# Mutating an antibody Fv against a Fido domain protein

The target is a Fido domain-containing protein from Bacillota, or possibly one domain of it.

Target sequence: MIRVLNIENIILFHEKIIKETGGSKGVRDIRLIESALNRPFMTYDGRDLYSSNIEKIAVIMHSLISNHGFVDGNKRIGIAVMLILLKMNKLMITYTQDELIDLGLKTAEGTIDEKDIINWIKEHIRE

Starting Fv: VH: QVQLVQSGAEVKKPGSSVKVSCKASGGTFSNQRTNWVRQAPGQGLEWMGGIKPGYDLINYAQKFQGRVTITADKSTSTAYMELSSLRSEDTAVYYCARRLRYEGGSPYAMDVWGQGTTVTVSS VL: QSVLTQPPSASGTPGQRVTISCSGSSSISSSDGINWYQQLPGTAPKLLIYDNNKRPSGVPDRFSGSKSGTSASLAISGLQSEDEADYYCAARDWSLRAIVFGGGIKLTVL

In silico complex, binder last:
């Protein structure tokens, strides 16, 4: 079973990120954050739409960025939550900081989708 | 130390297929992406595609989509590249290459290369 | 179409510092890290620089790399006759979902 973060911890991490890196504080719409956290557990025809931990984590990251549930820092919290969830689920990755920034930017622009993020994670995993 | 040993040179007729092998020794196969890169005579390097076997992650360059098939056999530590519908412009040296280590940073550098396989397509 | 552009040739004299360039289009992420390969005549390419500026073990420190935006440079200080080779930059291109090489640059040591 995938290890997840609760919404209270995500809001606290967001507050820390804004405090340390700048931007406007606050939640714009908490339901958009809840939606992002619930999306990976959606089913169709009795089956999970996102069956693996990698798929679930990618969908959470994508939805946190794209739903704009926070006033500011949606890219930053989406990337941070992805990294935390990967570590919590024993998926060790290697990357550069520039790669993370670009992944967040391209996700926010809509030029990459959930499948691109899934493949990004798979490419960056070390065993 | 890791070595990549490729299959021998091939002469092929137009319209046929070629399958080049790349056997790895001295390291783990399942943790490493294997890339295929070709070089036509007097020309530059051209990435064709790659495979990360542990995650069934296969990518092809758009130019070769539909003509190239990249596979791997973990039991023999061997990757394969098959190019179909050969034409004279497919005459090239075909290299396999991989990232040896994930010591931080991006996984796309290729620090171990096979010796190359010359494929000649002539009528 | 290539997304990494290199001049076709460059030259230098022994002992000189030479800079070899590589330019990307706006479609190449500045974050993917530029890798540099040296290819001596009749041999397979050799990784010279990875992730913009890191050297693999065994590569002399007279080789250095840098990147600014979508443009990258390989510098060779103390140029030697054995540095005469073809040099390729390479990067991952997200829009093409591919690894791309520059066209290569032939360095001649005069």
């Amino acid at each position: 079973m995938i290890r997840v973060l609760n919404i209270e911890n995500i809001i606290l991490f967001h507050e820390k990120i804004i405090k340390e890196t700048g931007g406007s504080k606050g939640v714009r719409d908490i339901r958009l954050i809840e939606s992002a956290l619930n999306r990976p557990f959606m089913t169709y025809d009795g089956r999970d739409l996102y069956s693996s931990n990698i798929e679930k984590i990618a969908v959470i990251m994508h939805s946190l960025i794209s739903n704009h549930g926070f006033v500011d820092g949606n890219k930053r919290i989406g990337i941070a939550v992805m990294l935390i969830l990967l570590k919590m689920n024993k998926l060790m990755i290697t990357y550069t900081q520039d790669e993370l920034i670009d992944l967040g930017l391209k996700t926010a622009e809509g030029t990459i989708d959930e499948k691109d993020i899934i493949n990004w994670i798979k490419e960056h995993i070390r065993e | 130390q890791v070595q990549l040993v490729q299959s021998g040179a091939e002469v092929k007729k137009p319209g046929s297929s070629v399958k080049v092998s790349c056997k790895a020794s001295g390291g783990t196969f399942s943790n490493q992406r294997t890339n295929w890169v070709r070089q036509a005579p007097g020309q530059g390097l051209e990435w064709m595609g790659g495979i990360k076997p542990g995650y069934d992650l296969i990518n092809y360059a758009q130019k070769f989509q539909g003509r190239v098939t990249i596979t791997a056999d973990k039991s023999t530590s061997t990757a394969y590249m098959e190019l179909s519908s050969l034409r004279s412009e497919d005459t090239a040296v075909y290299y396999c290459a991989r990232r040896l280590r994930y010591e931080g940073g991006s996984p796309y550098a290729m620090d171990v290369w096979g010796q190359g396989t010359t494929v000649t397509v002539s009528s | 179409q290539s997304v990494l552009t290199q001049p076709p040739s460059a030259s230098g004299t022994p002992g000189q510092r030479v800079t070899i360039s590589c330019s990307g289009s706006s479609s190449i992420s500045s974050s993917d890290g530029i890798n540099w390969y040296q290819q001596l005549p009749g041999t397979a390419p050799k990784l010279l620089i990875y992730d913009n500026n890191k050297r693999p073990s065994g590569v002399p420190d007279r080789f250095s790399g840098s990147k600014s935006g979508t443009s990258a440079s390989l510098a060779i200080s103390g140029l030697q006759s054995e540095d005469e080779a073809d040099y390729y930059c390479a990067a991952r291109d997200w829009s093409l979902r591919a690894i791309v090489f520059g066209g290569g640059i032939k360095l001649t040591v005069l």

The site combines helices and loops. It includes a loop at target T94 to T96, an acidic helical patch at D98, E99 and D102, and a stretch running from T111 past W120 and E123 to the C-terminus.

Binder residues are marked HC (heavy chain) or LC (light chain), and unmarked residues belong to the target. Numbering is sequential along each chain. All structures and effects on binding here are computed predictions, not measurements. Each step mutates the working design, meaning the best one so far.

## Step 1: HC G105Y

HC G105, in CDR-H3, hydrogen bonds through its backbone to T94 and the backbone of Y95. With tyrosine there, the variant scores below the working design. The tyrosine finds no lasting contact, both bonds disappear, and E123 loses its polar links to HC Y108 and LC R92. The loop probably needs glycine to approach this closely.

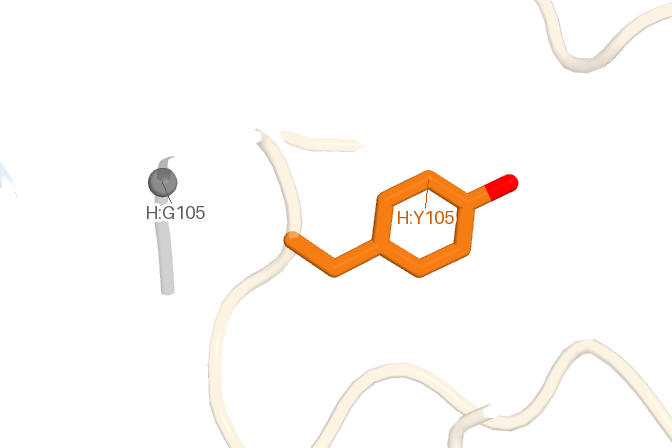
HC G105Y, with the old residue (gray) overlaid on the new pose (orange); target residues, blue in close-ups, are too distant to appear. In every panel, a dashed line is a polar contact in that particular model; only those that persist from model to model count as bonds in the text.

## Step 2: HC Y102N and LC W94G

HC Y102 in CDR-H3 has no stable target contact, while LC W94 in CDR-L3 hydrogen bonds to D102 and lies against L103, K106 and W120. The pair is predicted to be very harmful, and no reliable binding pose emerges. Losing the indole ring is the likelier cause, though the two effects are not separated.

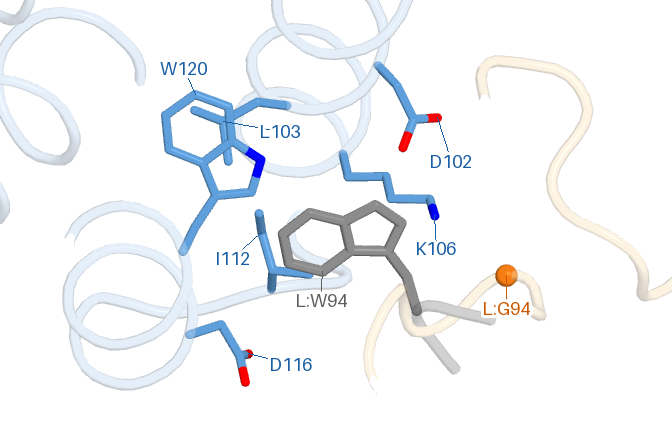
LC W94G, with target D102, L103, K106 and W120 among its neighbors.

## Step 3: LC W94L

Leucine alone now replaces the tryptophan that meets D102, L103, K106 and W120. This variant is expected to be a weaker binder. The leucine touches only I112, and the LC R92 salt bridge to E123 is among the contacts lost elsewhere. Hydrophobicity alone seems insufficient, as leucine lacks the indole's broad face and hydrogen bond donor.

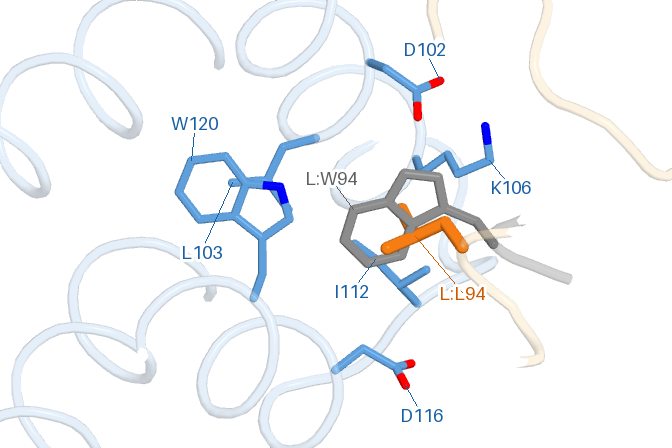
LC W94L amid target D102, K106, I112 and W120.

## Step 4: HC Y55L and LC W94L

The same LC mutation is paired with leucine at HC Y55, a CDR-H2 residue resting against I54, K122 and I125. The result scores far below the working design, with no dependable pose. Since LC W94L alone costs less, shrinking the tyrosine probably removes useful packing too.

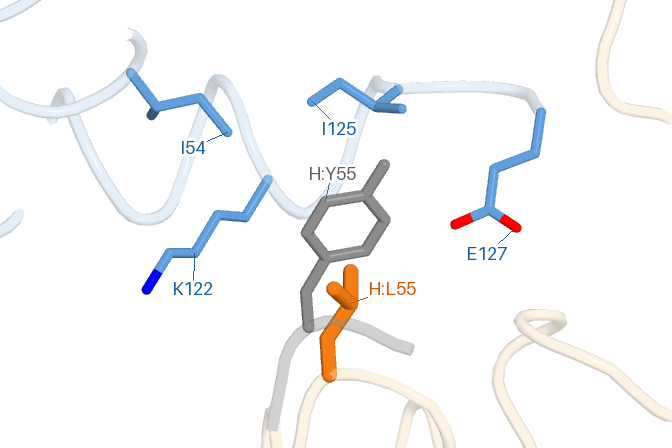
HC Y55L overlaid on the earlier pose, with target I54, K122, I125 and E127.

## Step 5: HC S30H

HC S30 sits in CDR-H1 without a consistent target partner. Histidine here is predicted to be harmful. It finds no partner either, while packing is lost between HC Y55 and I54 and between LC S31 and D102. Direct contacts do not explain this result.

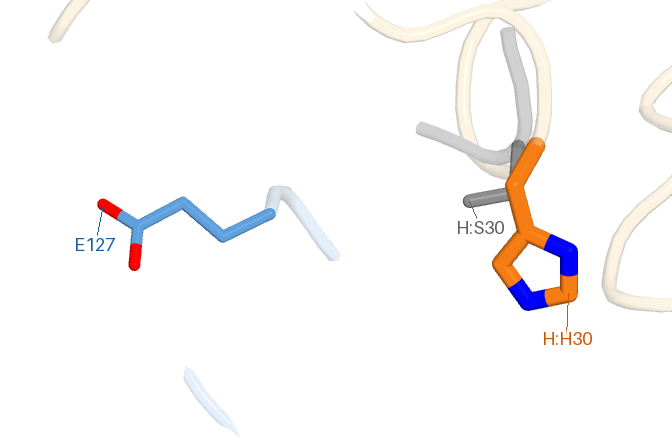
HC S30H near target E127.

## Step 6: HC G105V and HC P107N

Both positions are in CDR-H3, where the glycine bonds to T94 and Y95 and the proline leans on H124. A much weaker binder is expected, and the Fv cannot be placed with confidence. A branched valine may crowd the target backbone while removing proline loosens the loop.

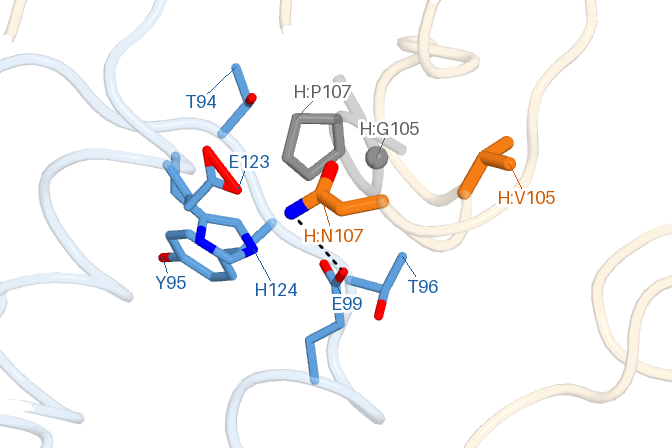
HC G105V and HC P107N, with target T94, Y95, E123 and H124.

## Step 7: HC L57K

HC L57 in CDR-H2 nestles against N119, K122 and E123. Swapping it for lysine is predicted to be very harmful, and this one mutation leaves the pose uncertain. Although E123 is acidic, the spot apparently suits a nonpolar group against the side-chain stems, and K122 may repel the added charge.

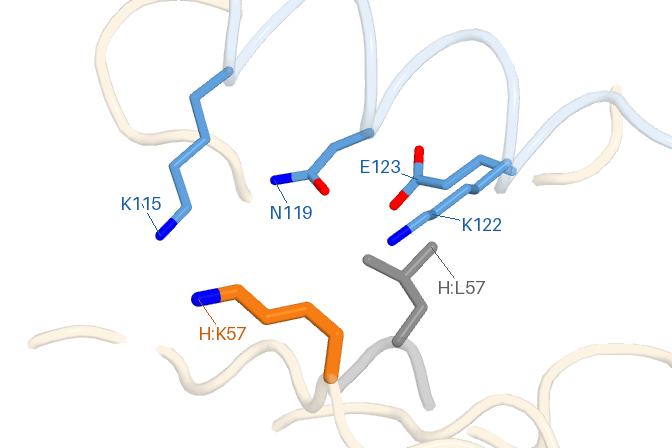
HC L57K overlaid on the earlier pose, with target K115, N119, K122 and E123.

## Step 8: HC Y108N

In CDR-H3, HC Y108 hydrogen bonds to E123 and covers both E123 and H124. The asparagine variant scores below the working design. Its shorter side chain makes no stable contact, and the bonds from HC G105 to Y95 and LC R92 to E123 disappear. HC R99 picks up a salt bridge to E123, which apparently cannot make up for the ring.

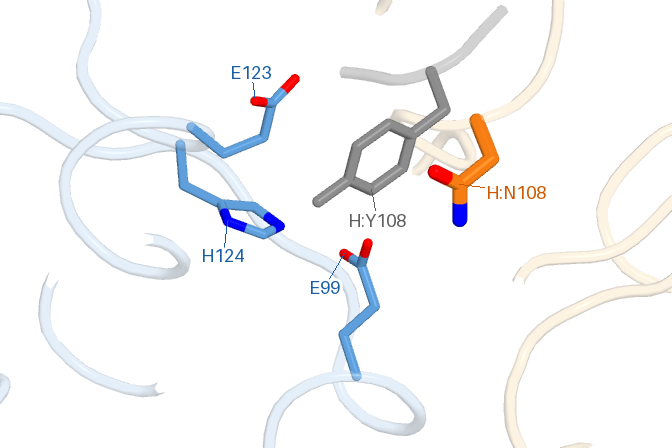
HC Y108N beside target E99, E123 and H124.

## Step 9: HC G104Y and HC G105Y

Both CDR-H3 glycines bond to T94 through their backbones, and HC G105 also bonds to Y95. With two tyrosines, the design is expected to be a far weaker binder, and it has no trustworthy pose. The penalty exceeds that of HC G105Y alone, suggesting that a second ring compounds the crowding.

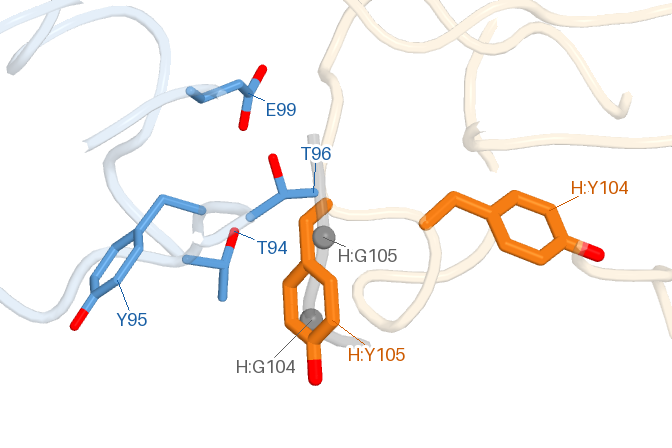
HC G104Y and HC G105Y, with target T94, Y95, T96 and E99.

## Step 10: HC S30Y and LC S29D

HC S30 has no regular partner, whereas LC S29 in CDR-L1 hydrogen bonds to D102. Together the mutations score far below the working design, which is still the starting Fv. No convincing complex is predicted. Aspartate would plausibly repel D102, but the tyrosine may contribute, given that histidine at HC S30 is also unfavorable.

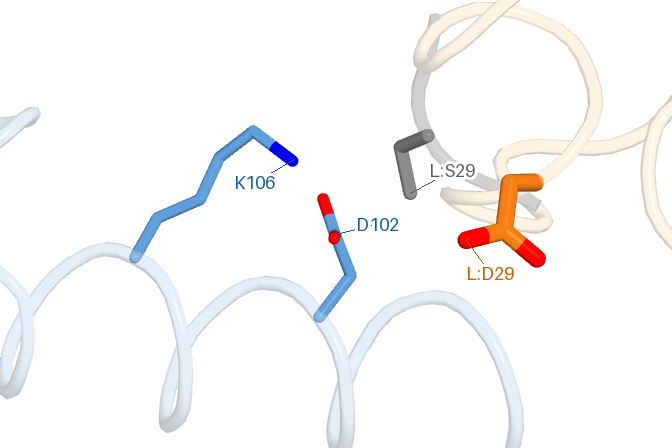
LC S29D overlaid on the earlier pose, with target D102 and K106.

## Step 11: LC S31N and LC G33I

In CDR-L1, LC S31 touches D98 and D102, hydrogen bonding to the D98 backbone and to D102. LC G33 makes no stable contact. The pair is predicted to be helpful and enters the working design.

LC N31 gives up those hydrogen bonds but lies against D98, I101 and D102, while LC I33 reaches T96 and E99. Elsewhere, HC S30, HC Y55 and HC P107 gain contacts. Broader packing probably explains the gain, though neither mutation can be credited alone.

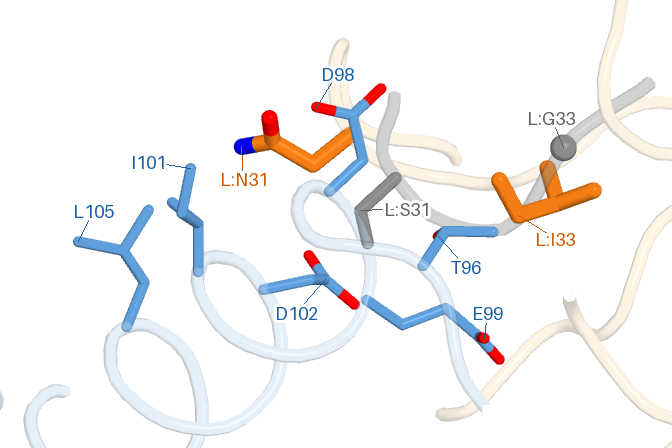
LC S31N and LC G33I, with target T96, D98, E99, I101 and D102.

## Step 12: HC R33I

HC R33 in CDR-H1 forms a salt bridge with E123 in the starting Fv, but only grazes it in the working design. Isoleucine scores above arginine and is carried forward.

HC I33 sits against E123, HC N59 gains a hydrogen bond to that glutamate, and LC W94 reaches D116. The contacts from HC S30 to E127 and HC G104 to T94 drop out. A compact side chain may fit the glutamate's stem better, leaving its carboxylate to other partners.

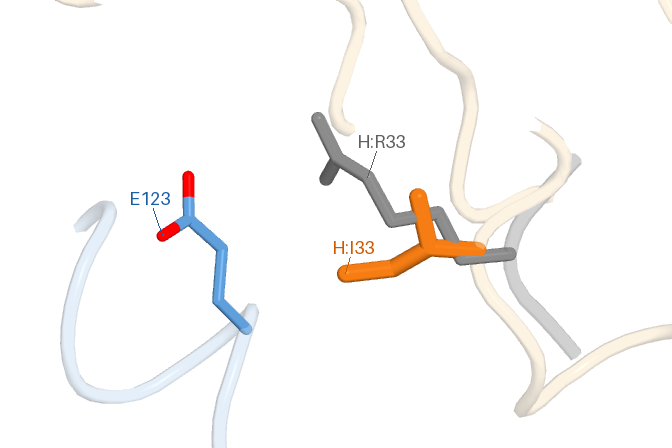
HC R33I next to target E123.

## Step 13: LC D32T

LC D32 in CDR-L1 forms a salt bridge with K106 but also sits near the negative charge of D102. The threonine variant is expected to be a stronger binder and becomes the working design.

LC T32 has no persistent contact itself. However, LC N31 gains a hydrogen bond to D98 and LC W94 meets I112, while HC Y55 loses a backbone bond to K122. Relieving repulsion at the acidic patch seems to outweigh the lost salt bridge.

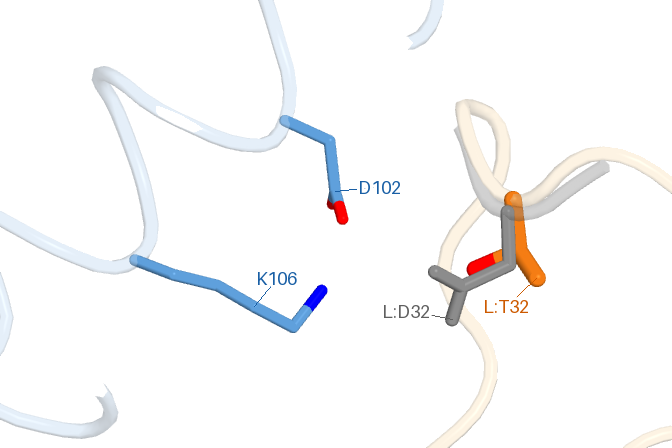
LC D32T with target D102 and K106.

## Step 14: LC R97K

LC R97 in CDR-L3 makes a salt bridge with D116 and a hydrogen bond to the T111 backbone. Lysine is predicted to be harmless but no real improvement, so arginine stays. The salt bridge survives and the T111 bond does not, suggesting that positive charge is what matters here.

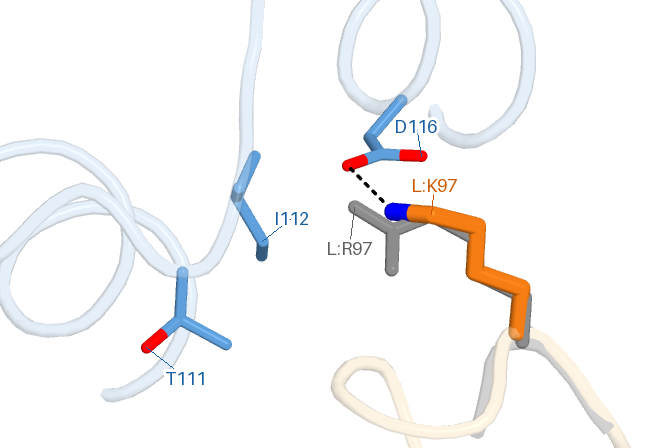
LC R97K near target T111, I112 and D116.

## Step 15: HC G105L and HC P107T

HC G105 still bonds to T94 and Y95, and HC P107 now rests on both E123 and H124. This variant scores far below the working design.

HC T107 keeps that packing and adds hydrogen bonds to E99 and H124. But HC L105 loses hold of the target, and HC S106 loses its bond to E99. As in every other replacement of this glycine, disrupted backbone pairing is a plausible cause, though the threonine's share is unknown.

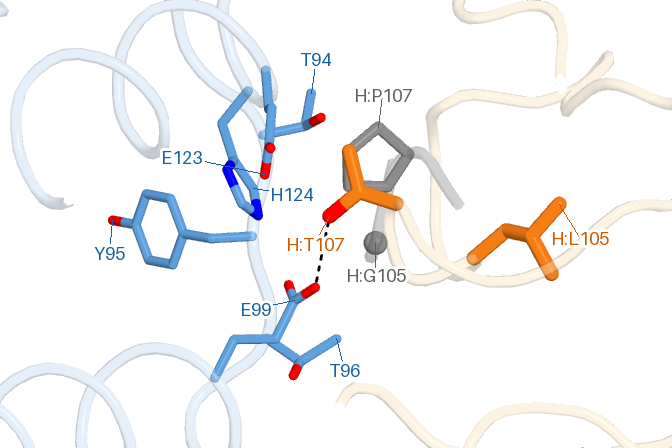
HC G105L and HC P107T, with target T94, Y95, E99, E123 and H124.

## The design with HC R33I, LC S31N, LC D32T and LC G33I

The best design of the series carries these four mutations. It scores far above the starting Fv, and its interface is predicted with confidence.

Final Fv: VH: QVQLVQSGAEVKKPGSSVKVSCKASGGTFSNQITNWVRQAPGQGLEWMGGIKPGYDLINYAQKFQGRVTITADKSTSTAYMELSSLRSEDTAVYYCARRLRYEGGSPYAMDVWGQGTTVTVSS VL: QSVLTQPPSASGTPGQRVTISCSGSSSISSNTIINWYQQLPGTAPKLLIYDNNKRPSGVPDRFSGSKSGTSASLAISGLQSEDEADYYCAARDWSLRAIVFGGGIKLTVL

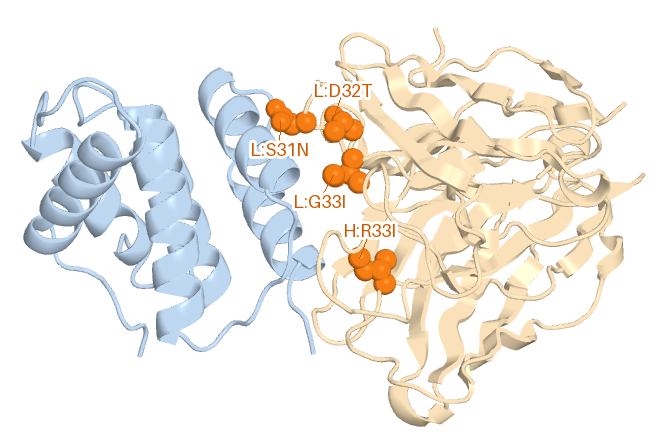
The final complex, with the target pale blue, the Fv pale orange and the mutated side chains as orange spheres.

## What this target wants from a binder

The predictions favor surrounding E123 with mixed chemistry: nonpolar packing from HC I33, HC L57 and HC P107, hydrogen bonds from HC N59 and HC Y108, and a salt bridge from LC R92. HC K52 bonds to the nearby target backbone, although it, HC N59 and LC R92 are never varied.

They also favor glycine at HC 105 for backbone pairing with T94 and Y95, and large aromatics at LC W94, HC Y108 and probably HC Y55. Along the acidic helix, the preferred CDR-L1 residues are neutral: LC S29, LC N31, LC T32 and LC I33. Either arginine or lysine serves at LC 97, opposite D116.

The predictions argue against bulk at the CDR-H3 glycines, smaller replacements for those aromatics, lysine at HC 57, acidic residues near D102 and, less clearly, rings at HC 30. A salt bridge is not automatically worth keeping when it is marginal or brings a like charge close to the target.